User: A lone tyrosine stands among the leucines, valines and prolines of this site on V-type ATP synthase subunit F, from an Omnitrophica bacterium.

The target: MKLKVIGSEKIVNLMRLTGVEGEVALDSQSALTALKTALQENAVVLMTYSLSKELTSEISALSRERPDFVILEIPEPGGEMPTIEETQKLLEESVGIKLR

The starting minibinder, 63 residues long: MTEEKKYMVQIIVQALQNQFKGNKGNSKFARKKAEKAVKALAENGVLPKEFAEEILKQIRKDE

Backbone model:
Amino acid sequence: MKLKVIGSEKIVNLMRLTGVEGEVALDSQSALTALKTALQENAVVLMTYSLSKELTSEISALSRERPDFVILEIPEPGGEMPTIEETQKLLEESVGIKLR
Amino acid sequence: MTEEKKYMVQIIVQALQNQFKGNKGNSKFARKKAEKAVKALAENGVLPKEFAEEILKQIRKDE
Repeated sequence: MKLKVIGSEKIVNLMRLTGVEGEVALDSQSALTALKTALQENAVVLMTYSLSKELTSEISALSRERPDFVILEIPEPGGEMPTIEETQKLLEESVGIKLR
Repeated sequence: MTEEKKYMVQIIVQALQNQFKGNKGNSKFARKKAEKAVKALAENGVLPKEFAEEILKQIRKDE
């Protein structure tokens, strides 16, 4: 199953370091175009919240047309996010797995 | 695990928690999407398979 990220240059470059395909989108119209292309490829999409919040109606319509459609809304770099330490602690407490 | 991978895991875990563990969605529909997303992340090497398996257990446990 294909995975694609749509967002700012920073998040796209970060995901590319792990081998994930990405599309840089500077506005909601470009993001919507990239999203539609990813859906034709049956991709799971990672989209930054700054873009997805402008596309709420369009995402709802696409989800209605494609019930298997999956978008994960991700935070922008520099937004509110747990630290690596907090994420490690949550995973260790919940599932007993260490990130390191 | 590199700093870039740790950061990406953090983003992904937060996104999954925000979208699929909250009170706001249809729980059955949200669970199906969460499972698909976790499987895709593991298949692409973004999320370690051990983490993916444990996250899937937690999703099913809330059922």

How do they meet?

Expert: Binder helix 1 runs along target Leu14, Leu72 and Ile74, helix 2 covers Met1 and Val70, and helix 3 reaches Val95. The structures are models, and every effect described comes from a computed assessment of the interface, not a measurement.

User: With that design as the reference, what does N18Y in helix 1 do?

Expert: Predicted binding is essentially unchanged. Binder Asn18 has no stable partner, and the larger tyrosine only grazes target Tyr49 and Glu73. The reference stays.

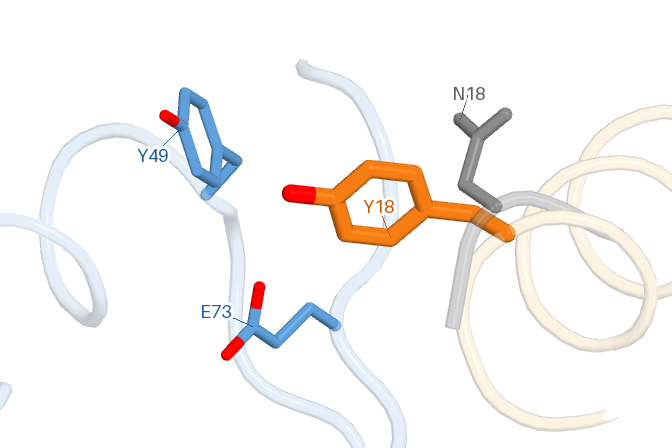
N18Y near target Tyr49 and Glu73, with the old side chain gray, the new one orange and target residues blue. Here and below, any dashes link polar atoms that lie close in one sampled model; the description keeps to bonds found in a majority of the models.

User: What about Q17R, K36R, A37V and Q58I, across all three helices?

Expert: This candidate is expected to be a weaker binder, with no reliable placement. In the reference, binder Lys36 forms a salt bridge with target Asp68, Ala37 touches Leu72 and Gln58 touches Val95. Any of these could be disturbed.

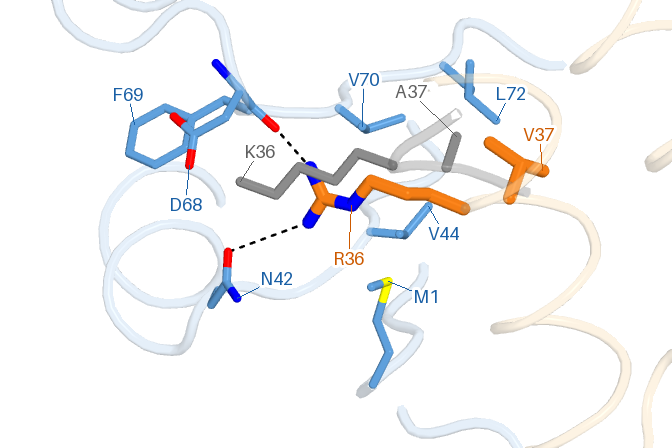
K36R and A37V near target Asp68, Val70 and Leu72.

User: And Q19S, F20V, E43W and E50I?

Expert: They are predicted to weaken binding, and the pose is uncertain. Binder Gln19 and Phe20 both rest on target Leu72, so shortening them together may uncover it. Tryptophan also replaces binder Glu43, which hydrogen-bonds to the target's Met1 backbone.

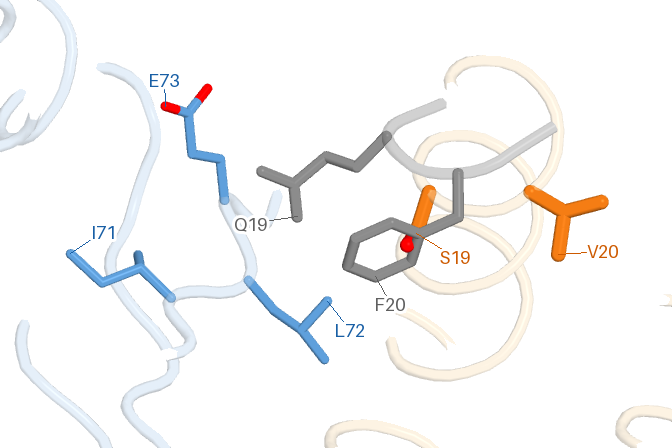
Q19S and F20V, laid onto the reference pose, near target Ile71, Leu72 and Glu73.

User: What does A15G do in helix 1?

Expert: It makes little predicted difference and is not kept. The binder's alanine packs against target Ile74, whereas glycine only skims Leu72 through Pro75. The salt bridge to target Asp68 also disappears, suggesting that it is dispensable.

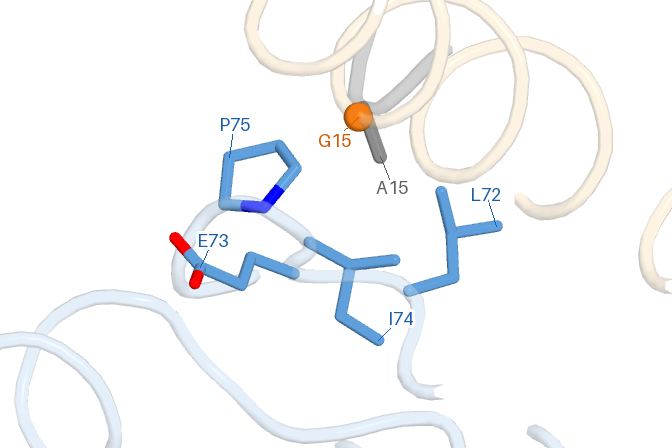
A15G beside target Leu72, Glu73, Ile74 and Pro75.

User: How about L16F, A37V and E43K?

Expert: The result is a predicted loss, with no dependable pose. Binder Leu16 and Ala37 both face target Leu72, so enlarging them together might crowd it. The charge reversal beside target Met1 is another possible cause.

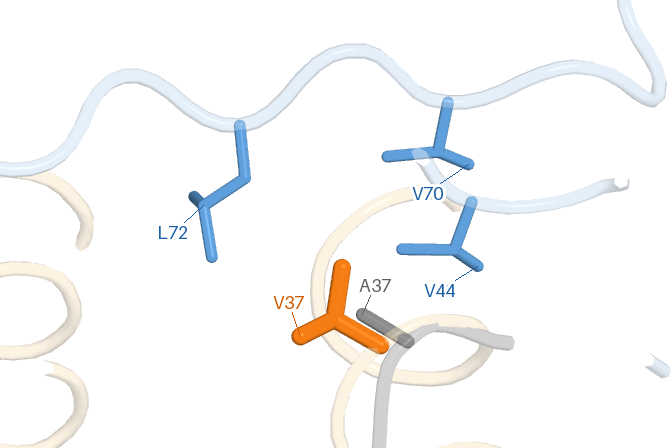
A37V near target Val44, Val70 and Leu72.

User: What if K5R, M8V, A15G and N18Y come together in helix 1?

Expert: This candidate is expected to be a stronger binder and becomes the reference. Binder Val8 keeps the methionine's contacts with target Met15 and Thr18 and adds Leu14, while Arg5 has no steady partner. Binder Tyr18 now packs against target Tyr49, Glu73, Met81 and Pro82. Neither A15G nor N18Y helps alone, so perhaps the smaller residues at 8 and 15 let the ring settle in.

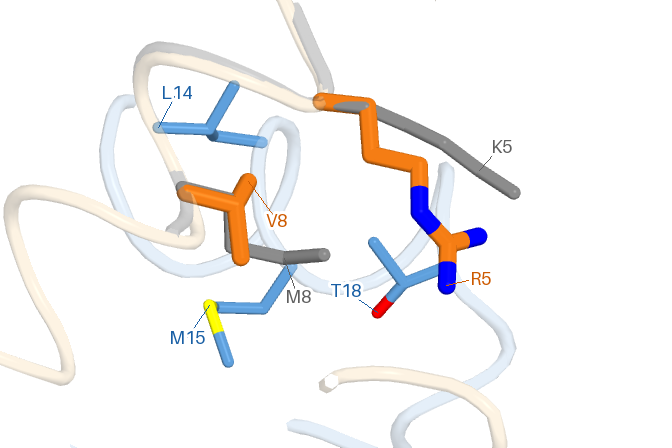
M8V and K5R, with the old binder laid onto the new pose, and target Leu14, Met15 and Thr18.

User: What about Q14M, A40S, L41M and I59E?

Expert: They bring a large predicted loss and no trustworthy pose. In the reference, binder Gln14 touches target Pro75 and Ile84, Ala40 meets Met1, Leu3 and Val44, and Leu41 meets Leu46. A polar serine may suit that greasy patch poorly, though it is not tested alone.

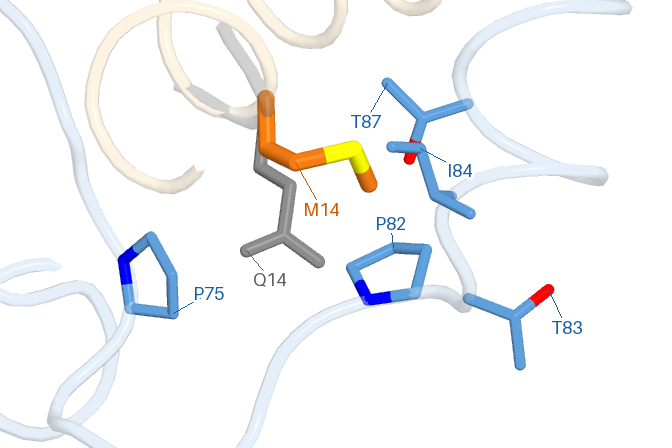
Q14M, laid onto the reference pose, near target Pro75, Pro82 and Ile84.

User: And Q10S, Q17T, F20I and E43D?

Expert: Predicted binding holds level, so the reference stays. Binder Ser10 picks up target Leu99, Thr17 loosens the contact with Thr87, and Asp43 gives up the hydrogen bond to Met1. Binder position 20 is disengaged either way. These small changes may offset one another.

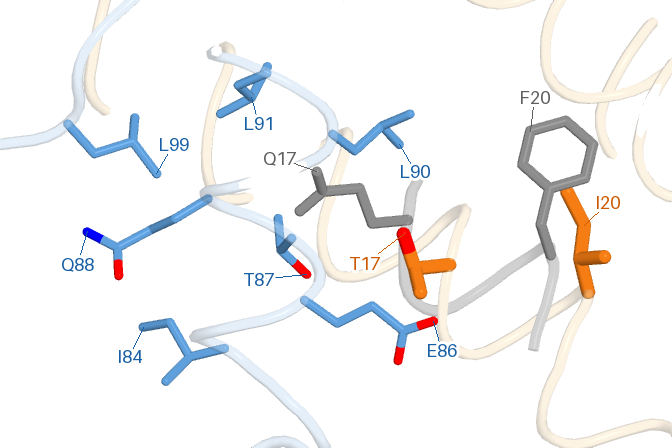
Q17T and F20I, with target Thr87, Leu90 and Leu91.

User: What do Y7E, Q14K and K36I do?

Expert: They are predicted to strengthen binding and are carried forward. Binder Lys14 keeps target Pro75, hydrogen-bonds to the Gly79 backbone and forms a salt bridge with Glu80. Binder Glu7 retains only target Leu14, losing the tyrosine's hold on Pro77 and Gly78, and Ile36 covers Met1 and Val70 as lysine does. The new charge pair is a plausible contributor, but it is not isolated.

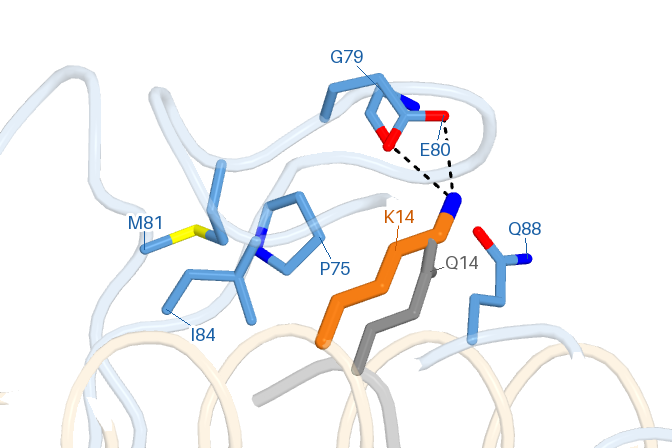
Q14K near target Pro75, Gly79 and Glu80.

User: How do I11H, G15V and G45L fare?

Expert: A much weaker binder is expected, and the pose moves. Binder Ile11 nestles among the target's own Ile11, Ile74, Pro75 and Pro77, while the more polar histidine slides toward Met81 and Pro82. Binder Val15 meets target Leu91 instead of the strand that glycine skims, and Leu45, in a binder loop, finds no partner. Helix 1 seems to lose its close fit.

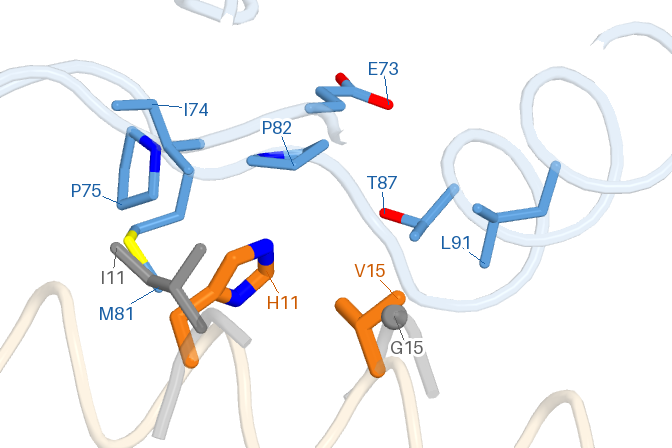
I11H and G15V, with the old binder laid onto the new pose, near target Ile74, Pro75 and Leu91.

User: What about M1L, E4R, I12K and K14H?

Expert: They are predicted to weaken binding sharply, leaving no credible pose. The binder gives up Lys14, which pairs with target Glu80, and Glu4, which packs against Leu14 and Leu17. Binder Lys12 also puts a charge on a hydrophobic face. Each could contribute.

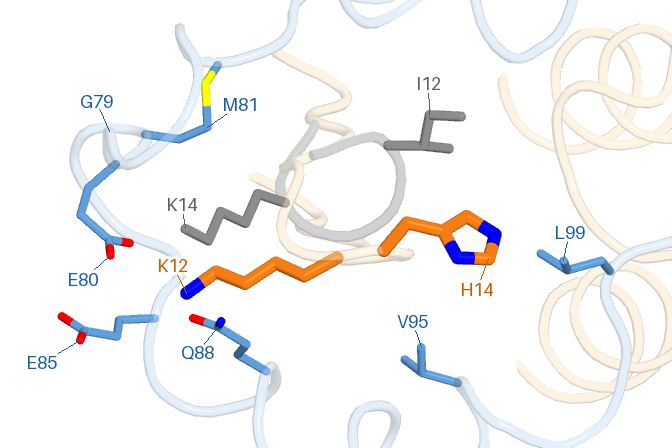
K14H and I12K, laid onto the reference pose, with target Gly79, Glu80 and Met81.

User: And M1R, Q17N, Y18I and Q19R?

Expert: This is a predicted loss, with a shifted pose. Binder Ile18 keeps none of the tyrosine's contacts, and Asn17 drops the hydrogen bond to the target's Thr87 backbone, perhaps because both lack reach. Binder Arg19 rests on target Leu72, but the salt bridge to Glu80 is gone.

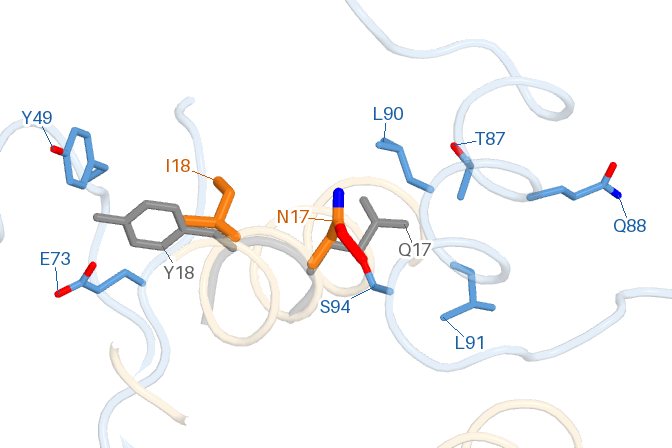
Y18I and Q17N near target Tyr49, Glu73 and Thr87.

User: What of A37R, E43P, E50D and F51A, in helices 2 and 3?

Expert: The candidate is expected to be a weaker binder, and it sits differently. Binder Arg37 reaches target Val70, but Pro43 and Ala51 lose light contacts with Met1 and Val95. Proline may distort helix 2, where binder Lys33 loses its hydrogen bond to the target's Phe69 backbone.

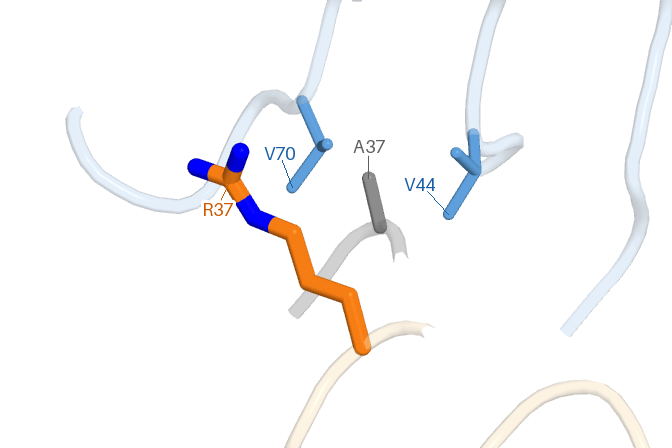
A37R near target Val44 and Val70.

User: How about I11L, Y18E, K33Y and F51L?

Expert: The predicted loss is large, and no pose is convincing. Several anchors change at once: binder Ile11 against target Ile74, Tyr18 against Met81 and Pro82, and Lys33 against Phe69. Their individual effects cannot be separated.

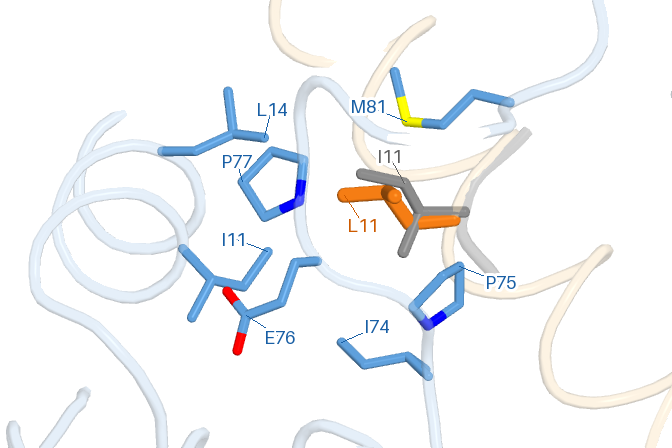
I11L among target Ile11, Ile74, Pro75 and Pro77.

User: What does A37I do alone?

Expert: Predicted binding barely moves, and the substitution is not kept. Isoleucine packs against target Val70 and Leu72, where alanine only brushes Val44 and Val70. Binder Lys33 loses its contact with Val70, which may cancel the benefit.

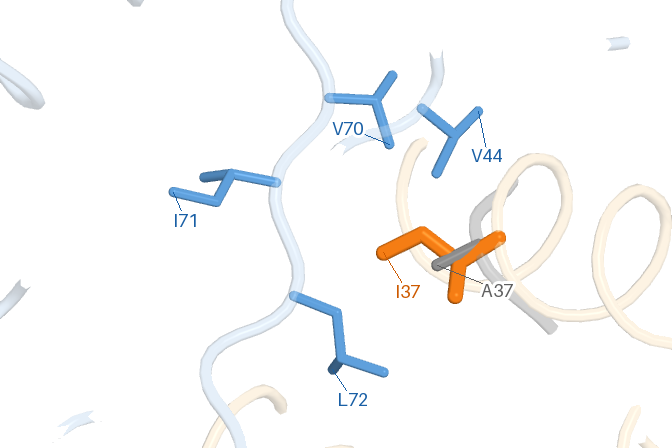
A37I near target Val44, Val70 and Leu72.

User: And G22R, A34Q, A37I and L41A together?

Expert: They give a predicted gain and make the new reference. Binder Arg22, in helix 1, forms a salt bridge with target Glu73, and Ile37 covers Val70 and Leu72, while Gln34 has no partner. The pose shifts, bringing binder Ala40 and Val46 onto target Leu3. Since A37I alone is neutral, the gain probably needs the charge pair, the room freed by Ala41, or both.

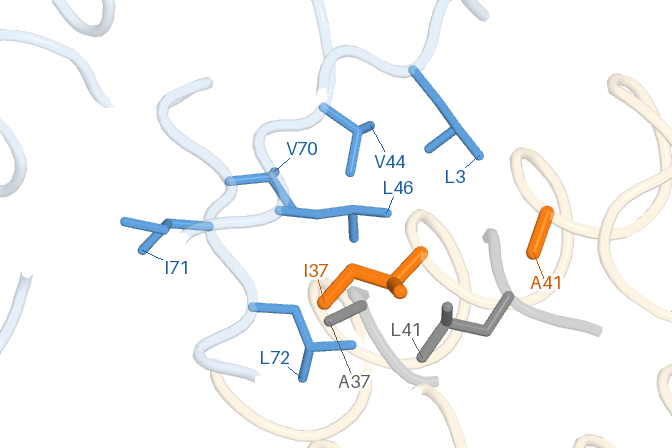
A37I and L41A near target Leu3, Val70 and Leu72.

User: What about K32L in helix 2?

Expert: No real change is predicted, so the reference stands. Neither side chain steadily touches the target, leaving the added hydrophobic group nothing to bind there.

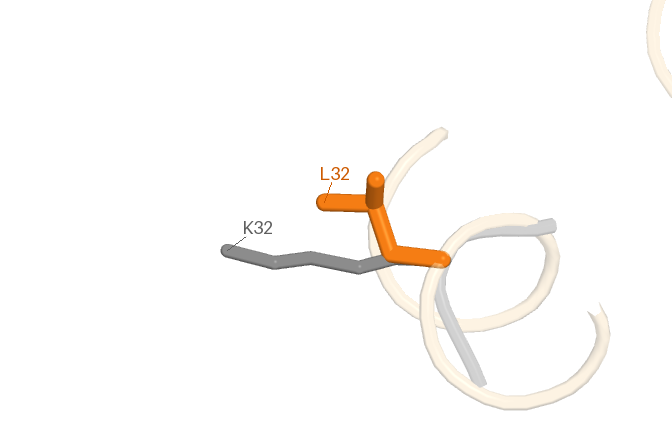
K32L, with no target residue close enough to be drawn.

User: And F29L, in the same helix?

Expert: It is predicted to strengthen binding and is kept. Binder Phe29 has no steady contact, leucine just grazes target Pro67, and binder Phe51 settles onto Val95. Such small changes do not readily explain the result.

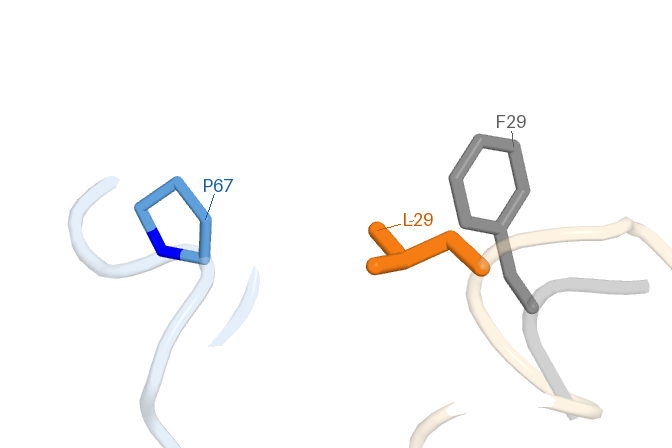
F29L near target Pro67.

User: Which design is best overall?

Expert: The one just reached, which is expected to be a far stronger binder than the start and has a confidently modelled interface. It carries K5R, Y7E, M8V, Q14K, A15G, N18Y, G22R, F29L, A34Q, K36I, A37I and L41A.

Its sequence: MTEERKEVVQIIVKGLQYQFKRNKGNSKLARKKQEIIVKAAAENGVLPKEFAEEILKQIRKDE

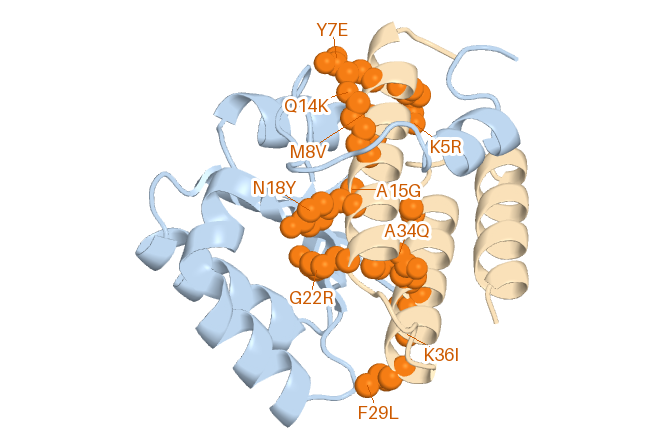
The final complex, with the target pale blue, the binder pale orange and the changed side chains as orange spheres.

User: So what does this target want from a binder?

Expert: The predictions favor a close hydrophobic fit along binder helix 1: Val8 on target Leu14 and Met15, Ile11 on Ile74 and Pro75, Ile12 and Leu16 on Leu72, a tiny residue at 15, and Tyr18 on Met81 and Pro82. At the edge, they favor positive side chains at binder positions 14 and 22, facing target Glu80 and Glu73. In binder helix 2, they favor isoleucines at 36 and 37 over target Val70, alanines at 40 and 41 near Leu3, and Lys33 bonding to the Phe69 backbone.

They disfavor candidates with polar residues at binder positions 11, 12 or 40, added bulk at 15, proline in helix 2, or the loss of Lys14 or Tyr18. Those warnings all come from grouped substitutions, so each is tentative.